# Side-chain preferences of a nanobody designed against an SNRNP25 ubiquitin-like protein

The target was the SNRNP25 ubiquitin-like domain-containing protein from Lichtheimia.

Target sequence: MIEELETLIAIEQGRAYRIKVDRNKLEPMYIVVKQASSIRDIKRLIQIQFGRIHPQQRVSWKYIWRTFCLSFKGKRLLDDEAVVSQLGIAQDSVLTFTKLAFEKGNHRPAWRRRQHS

Starting nanobody, numbered sequentially: QVQLVESGGGLVQPGGSLRLSCAASRSLSDFIDVGWYRQAPGKERESVASHTFVLGTDYADSVKGRFTISRDNAKNTVYLQMNSLKPEDTAVYYCTTVDSRTGRRSWGQGTQVTVSS

This is the structural model for those sequences.
């Protein structure tokens, strides 16, 4: 309750942004970030918010962040230290997940050519 | 650990349809990524269709509009409906899952699909 009011006040005062994380045809996710937040902070907030929405689902975020990155206006956000305001992310901005071309998991099951090992 | 058993492959004429099934030995809710890959003779294994909880359903461009991934959670079964089949779809089709907790990928043994007149 107090945190909710502080969040609304920060948004009203332009100190924080409510942004949408688009998930294609899945229900979008909303997070609140500060102007000085980093992409690393956004990833952490996504993980926290996902845990609130899906409390029974345990998630390997290691798999997710090696398979996907966030994108803003078609631009991949690959630098975890990049700052929200410097990227032009602001109130009502939309982020998406983009699949990384090379990432299928760094560790393979044994079904490959090593079946005889 | 999970066992994945594919079925529904076979020989079909161009323009025909097949429905592949993949029975998992565990609840589908355990997986952050479920999908289908295929491998034609002399080619690399490629993703055909997948469903992730961060992005939803995604298809290879070569099968969009013709193939549909779906699931029956009560039966722990993933499906691939393949319509308007072409000779180029001839391959061994593999079911695959990624454990949501560990991020470990598992594979089925594959089912042969042959599209030939």
């Amino acid at each position: 309750m107090i945190e909710e009011l502080e969040t609304l006040i920060a948004i009203e005062q332009g100190r924080a942004y409510r942004i949408k994380v688009d998930r294609n045809k899945l229900e979008p996710m909303y997070i609140v970030v500060k102007q000085a937040s980093s992409i690393r902070d956004i990833k952490r907030l996504i993980q926290i918010q996902f845990g609130r929405i899906h409390p029974q689902q345990r998630v390997s975020w290691k798999y997710i962040w090696r398979t996907f990155c966030l994108s803003f206006k078609g631009k991949r956000l690959l630098d975890d230290e990049a700052v929200v305001s410097q990227l032009g992310i602001a109130q009502d901005s939309v982020l998406t997940f983009t699949k990384l071309a090379f990432e299928k998991g760094n560790h393979r099951p044994a079904w490959r050519r090593r079946q005889h090992s | 650990q999970v066992q994945l058993v594919e079925s529904g492959g076979g020989l079909v004429q161009p323009g025909g349809s097949l429905r592949l099934s993949c029975a998992a030995s565990r609840s589908l809710s355990d997986f952050i990524d479920v999908g289908w890959y295929r491998q034609a003779p002399g080619k690399e294994r490629e993703s055909v269709a997948s469903h992730t909880f961060v992005l939803g359903t995604d298809y290879a461009d070569s099968v969009k509009g013709r193939f549909t991934i779906s699931r029956d959670n009560a039966k722990n079964t993933v499906y691939l409906q393949m319509n308007s089949l072409k000779p180029e779809d001839t391959a061994v089709y593999y079911c695959t899952t990624v454990d949501s907790r560990t991020g470990r990928r598992s594979w089925g043994q594959g089912t042969q699909v042959t599209v030939s007149s």

All structures and outcomes described here were predicted by a model, and none was measured experimentally.

## The CDR2 and CDR1 loops

The first candidate changed valine 54 to aspartate in CDR2, where the valine lay against target Ile64, Phe68 and Phe97. It ranked worse than the starting design, which remained the template. The binder shifted, and Asp54 formed a salt bridge with target Arg23 and a hydrogen bond with target His54. These apparently did not compensate for leaving the hydrophobic patch, where burying a charge would be costly.

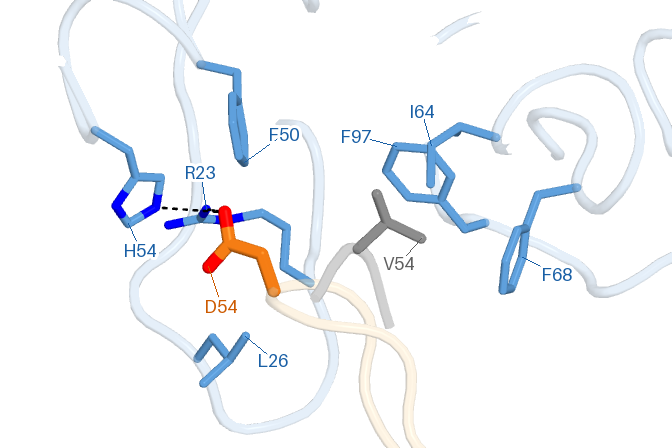
Valine 54 to aspartate near target Arg23, His54, Ile64, Phe68 and Phe97, with the old side chain gray, the new one orange and target residues blue. The close-ups each come from a single predicted structure, whose polar contacts are dashed; the description keeps to bonds found in a majority of the models.

In CDR1, serine 29 to aspartate replaced a residue that only grazed target Gln57. The ranking was essentially unchanged, and the template was retained. Asp29 found no lasting partner, suggesting a peripheral position.

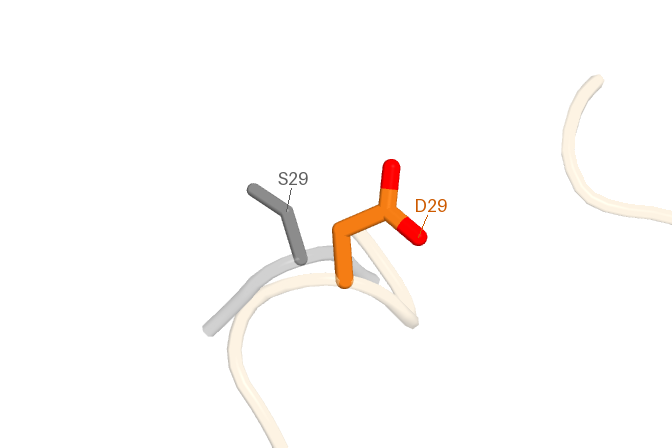
Serine 29 to aspartate, with no target residue near enough to be drawn.

## Target Tyr63 and its surroundings

Aspartate 33 to asparagine altered a CDR1 residue that rested on target Tyr63 and hydrogen-bonded to it. The predicted effect was strongly negative, and the complex could not be modelled reliably. Because asparagine is similar in size, the carboxylate itself probably mattered, perhaps as a strong acceptor for the tyrosine hydroxyl.

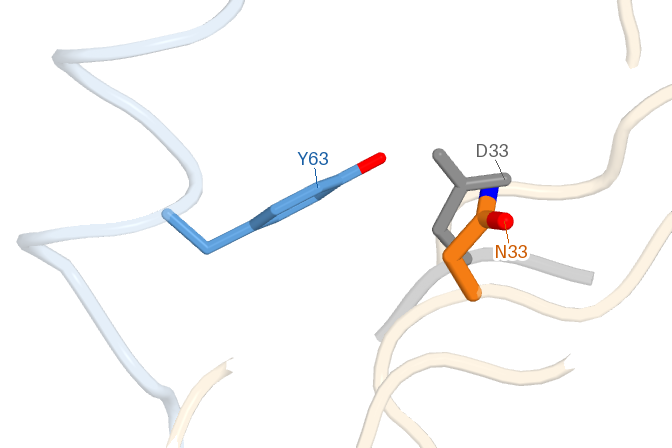
Aspartate 33 to asparagine beside target Tyr63.

The next candidate combined aspartate 33 to isoleucine, aspartate 58 to glycine and arginine 105 to glutamine. Binder Asp33 and Arg105 (CDR3) had hydrogen-bonded to target Tyr63, Arg105 also meeting Pro109, while binder Asp58 (CDR2) skimmed target Lys99. It ranked far worse and had no dependable placement. Losing Asp33 may have sufficed, although no replacement was isolated.

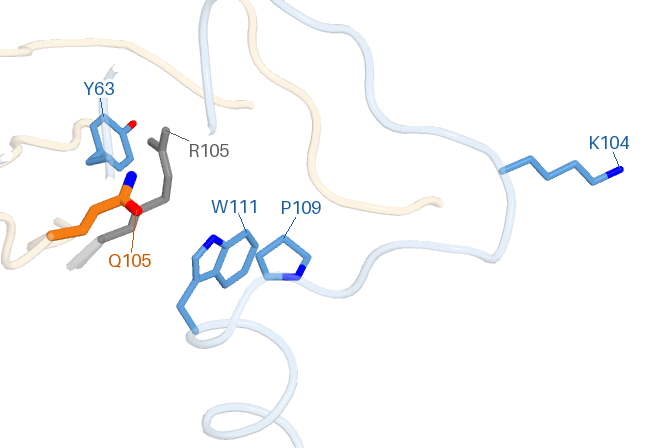
Arginine 105 to glutamine with target Tyr63, Lys104, Pro109 and Trp111.

Histidine 51 to leucine and phenylalanine 53 to lysine, both in CDR2, accompanied arginine 105 to tryptophan. His51 had brushed target Leu26, and Phe53 had contacted target Phe50 and Val59 while its backbone bonded to Arg23. The candidate ranked level with the template and was not adopted. In a shifted pose, Leu51 and Lys53 made little contact, Trp105 lay against target Tyr63, and binder Tyr37 bonded to target Lys99. Gains may have offset losses.

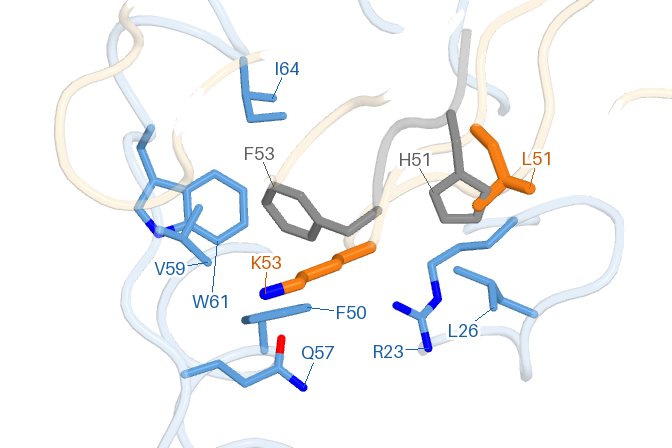
Phenylalanine 53 to lysine and histidine 51 to leucine near target Arg23, Leu26, Phe50 and Val59.

Aspartate 33 to tryptophan put a large aromatic ring in place of the carboxylate bonded to target Tyr63. A far worse ranking followed, without a credible model of the complex. Since asparagine had fared similarly, the missing carboxylate was a likelier common cause than bulk.

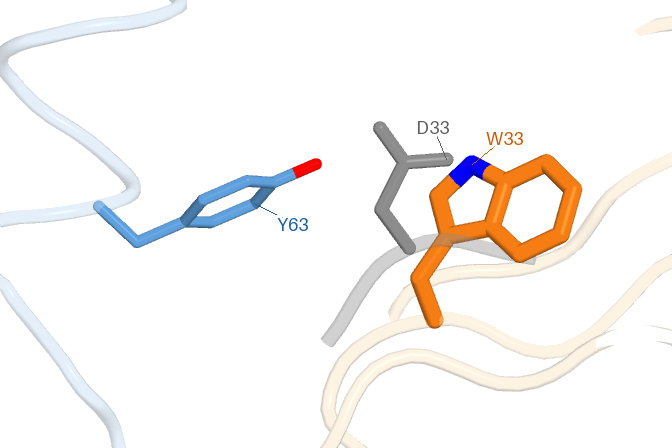
Aspartate 33 to tryptophan beside target Tyr63.

## The patch at target Phe68 and Phe97

Leucine 55 to glycine removed a CDR2 side chain that nestled against target Phe68 and Phe97, at a position whose backbone bonded to Asn24. The predicted effect was negative. Gly55 kept only faint contacts, and although binder Ser47 and Ser50 gained hydrogen bonds to target Lys99, the lost hydrophobic packing seemed to count for more.

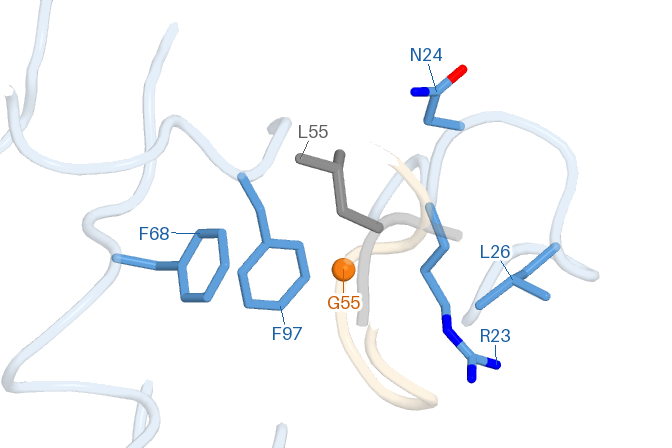
Leucine 55 to glycine near target Asn24, Phe68 and Phe97.

Leucine 55 to phenylalanine, on the same patch, was joined by glycine 103 to histidine and arginine 105 to glutamine in CDR3. Gly103 had lightly touched target Ser60, Tyr63 and Arg66, and Arg105 had bonded to Tyr63. This combination ranked worse. Phe55 kept the patch and His103 bonded to target Ser60, but the binder moved, Gln105 disengaged, and binder Ser100 lost its bonds to the backbone of target Arg58 and Ser60. The weakened CDR3 attachment was a plausible cause.

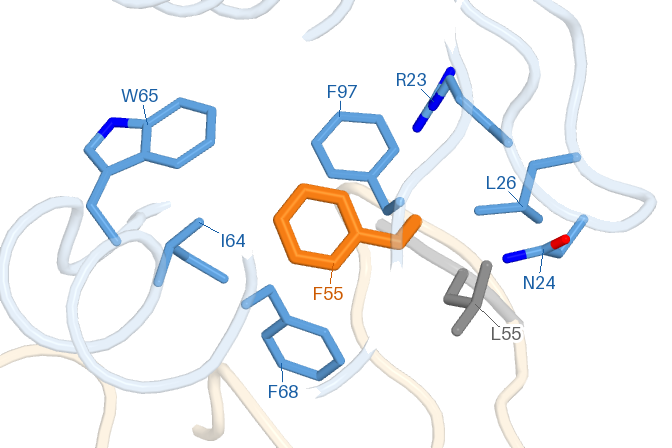
Leucine 55 to phenylalanine among target Asn24, Ile64, Phe68 and Phe97.

Aspartate 33 to isoleucine, leucine 55 to arginine and arginine 105 to glycine together replaced partners of target Tyr63 and of the phenylalanine patch. The effect on the prediction was severely negative, leaving the binder's position uncertain. The result resembled every other loss of Asp33, so it said little about the accompanying replacements.

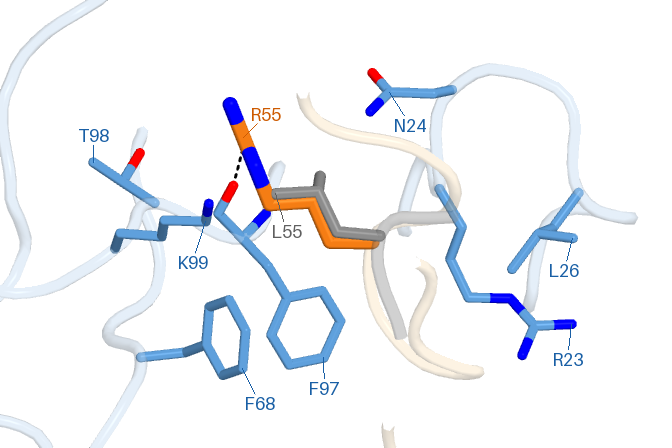
Leucine 55 to arginine near target Phe68, Phe97 and Lys99.

Leucine 55 to isoleucine moved the branch point of the side chain facing target Phe68 and Phe97. The predicted effect was neutral, and the starting design stayed the template. Ile55 contacted both rings without the backbone bond to target Asn24, suggesting that hydrophobic contact mattered more than that bond.

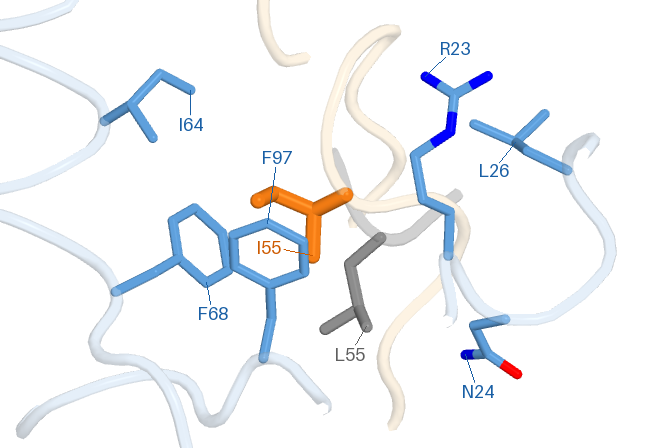
Leucine 55 to isoleucine with target Asn24, Phe68 and Phe97.

## The surface around target Val59

Isoleucine 32 to tyrosine enlarged a CDR1 residue seated on target Tyr63 and Ile64. The candidate ranked worse. Tyr32 kept those neighbours and reached target Val59, but the pose changed, perhaps because the ring was too large for the site.

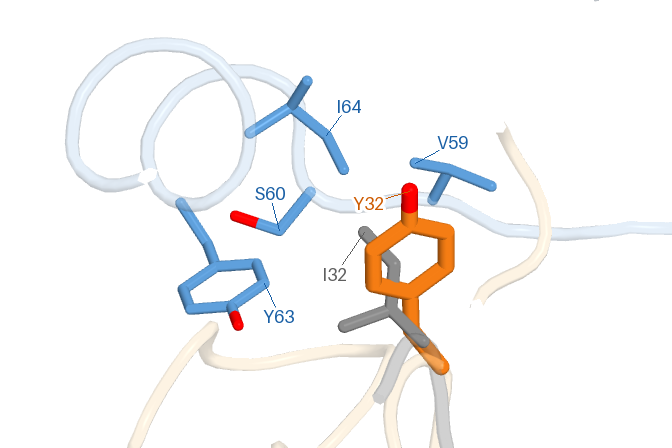
Isoleucine 32 to tyrosine beside target Val59, Tyr63 and Ile64.

Phenylalanine 53 to leucine replaced the ring lying against target Phe50 and Val59. This candidate ranked better and became the template. Leu53 retained the Phe50 contact and the backbone bond to target Arg23 but no longer reached Val59. The contacts did not explain the gain.

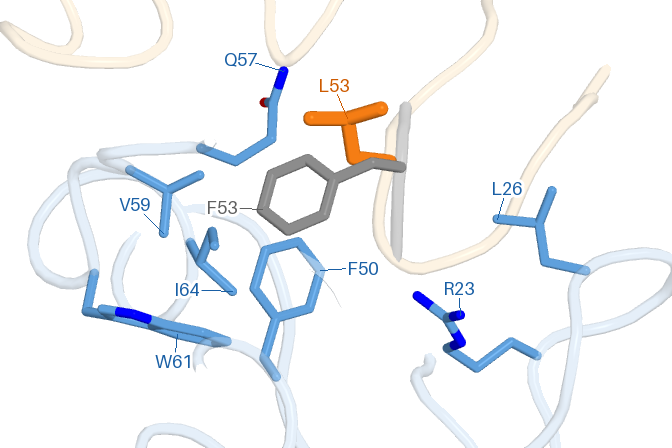
Phenylalanine 53 to leucine near target Arg23, Phe50 and Val59.

Valine 98 to isoleucine, serine 100 to threonine and glycine 103 to alanine each enlarged a CDR3 residue. Val98 had rested on target Tyr63, Ser100 had paired backbones with target Ser60, and Gly103 had made only glancing contacts. The predicted effect was negative. Ile98 and Ala103 both lay against Tyr63 and Thr100 added a bond to the backbone of target Arg58, but binder Arg105 lost its bond to Tyr63. Crowding around the tyrosine may have been responsible.

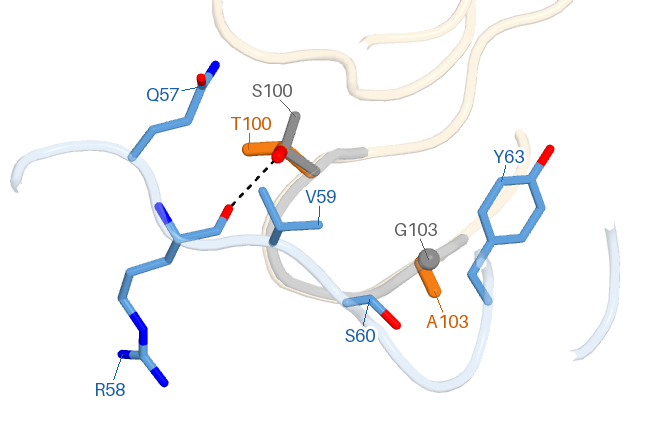
Serine 100 to threonine and glycine 103 to alanine along target Arg58, Ser60 and Tyr63.

Another candidate carried isoleucine 32 to phenylalanine, serine 50 to glycine and leucine 53 to arginine. In the template, Ile32 touched target Val59, Tyr63 and Ile64, Ser50 (CDR2) just reached target Lys99, and Leu53 met target Phe50. It ranked much worse, with no trustworthy binding arrangement. A ring at position 32 was again suspect, though the other replacements could have contributed.

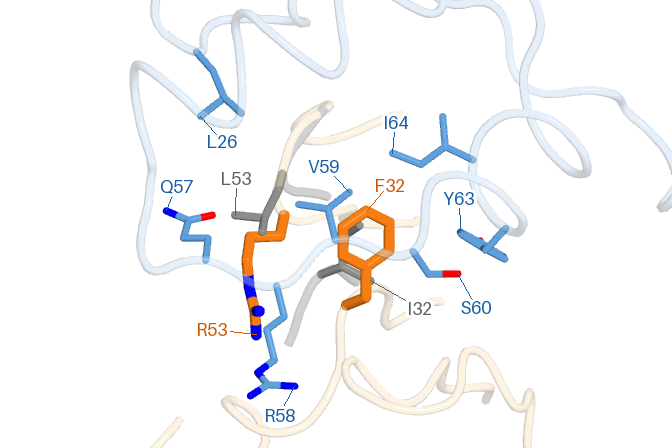
Isoleucine 32 to phenylalanine and leucine 53 to arginine near target Gln57, Val59, Tyr63 and Ile64.

## CDR2 and its neighbours

Leucine 55 to valine shortened a side chain that now contacted target Arg23 and Phe68. The predicted effect was positive, and the replacement entered the template. Val55 lay against target Phe68 and Phe97 and paired backbones with Asn24. As the pose shifted, binder Val54 left Phe68 for target Phe50 and took over the backbone bond to Arg23 from Leu53. Valine probably let the loop reseat while preserving the packing that glycine could not supply.

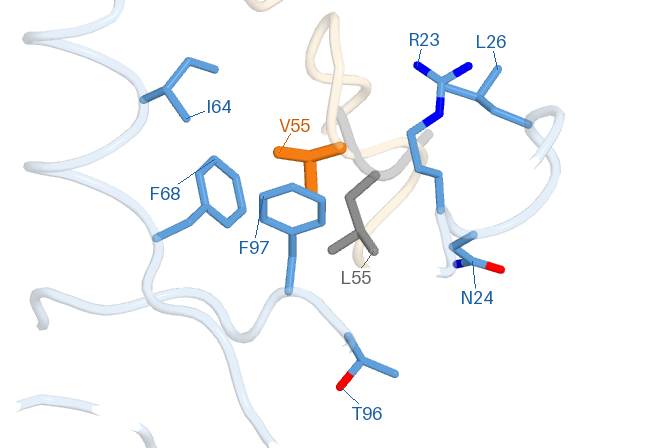
Leucine 55 to valine with target Arg23, Asn24, Phe68 and Phe97.

Histidine 51 to glutamate introduced a negative charge at a position in marginal contact with target Leu26. The ranking scarcely moved, so the template stood. Glu51 had no stable partner, and binder Val55 lost its bond to target Asn24. Neither that bond nor this side chain appeared to be important.

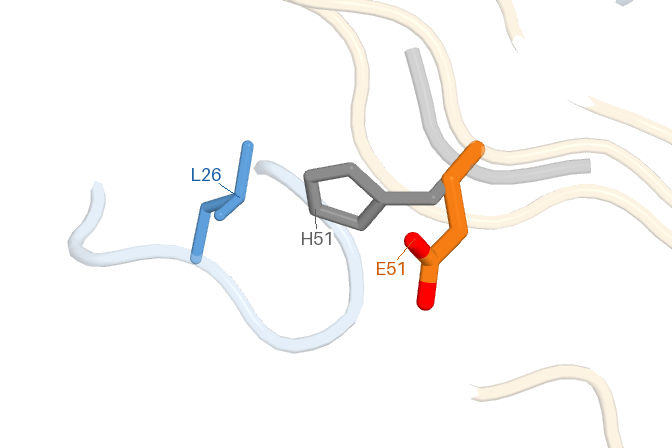
Histidine 51 to glutamate beside target Leu26.

Isoleucine 32 to leucine was combined with threonine 52 to serine and leucine 53 to phenylalanine. Ile32 had contacted target Val59, Ser60, Tyr63 and Ile64, Thr52 (CDR2) had met Phe68, and Leu53 had touched Phe50 and Gln57. The candidate ranked better and was carried forward. Leu32 kept the same neighbours, Ser52 largely withdrew, and Phe53 regained target Val59 and the backbone bond to Arg23. The ring may have fitted better in the reseated loop, but no replacement could be credited individually.

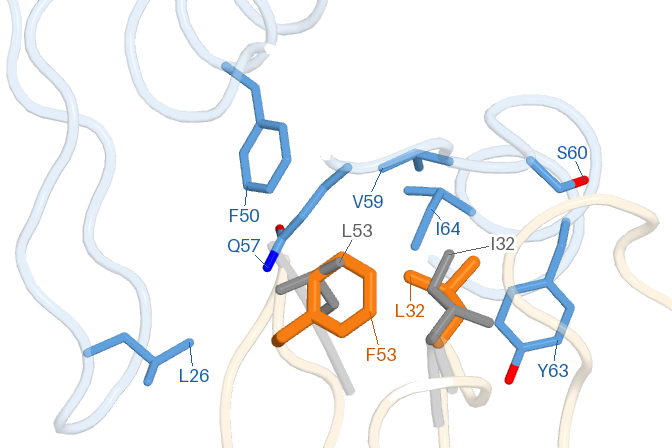
Leucine 53 to phenylalanine and isoleucine 32 to leucine with target Phe50, Gln57, Val59, Tyr63 and Ile64.

## Preferences of the target surface

That candidate was the best overall, ranking far better than the start, with a confidently predicted interface. It differed from the start at Leu32, Ser52 and Val55.

Final nanobody: QVQLVESGGGLVQPGGSLRLSCAASRSLSDFLDVGWYRQAPGKERESVASHSFVVGTDYADSVKGRFTISRDNAKNTVYLQMNSLKPEDTAVYYCTTVDSRTGRRSWGQGTQVTVSS

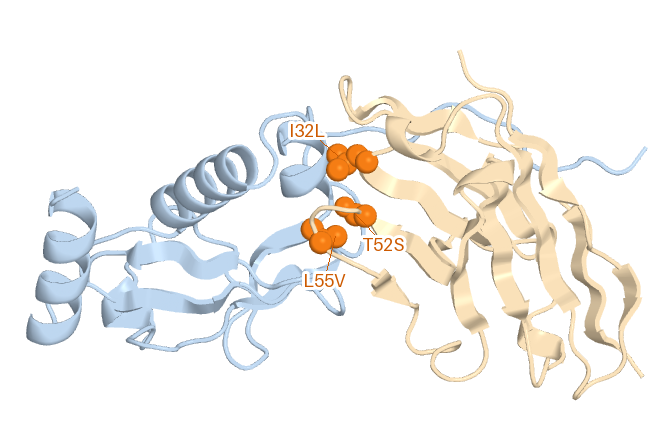
The final complex, with the target pale blue, the binder pale orange and side chains differing from the start as orange spheres.

The predictions favored aspartate at binder position 33, hydrogen-bonded to target Tyr63, and an aliphatic residue beside it at position 32. In CDR2 they favored phenylalanine or leucine at 53, depending on context, and valines at 54 and 55, together covering target Phe50, Val59, Trp61, Ile64, Phe68 and Phe97. In CDR3, the best design kept Val98 and Arg105 on target Tyr63, Ser100 bonded to the backbone of target Arg58 and Ser60, and Gly103 bonded to target Arg66, although these binder positions were varied only in combinations. Binder positions 29 and 51 tolerated an acidic residue without benefit.

The predictions disfavored every tested replacement of binder Asp33, aspartate at 54 and glycine at 55. They also weighed against aromatic rings at 32 and, less certainly, added bulk in CDR3 near target Tyr63.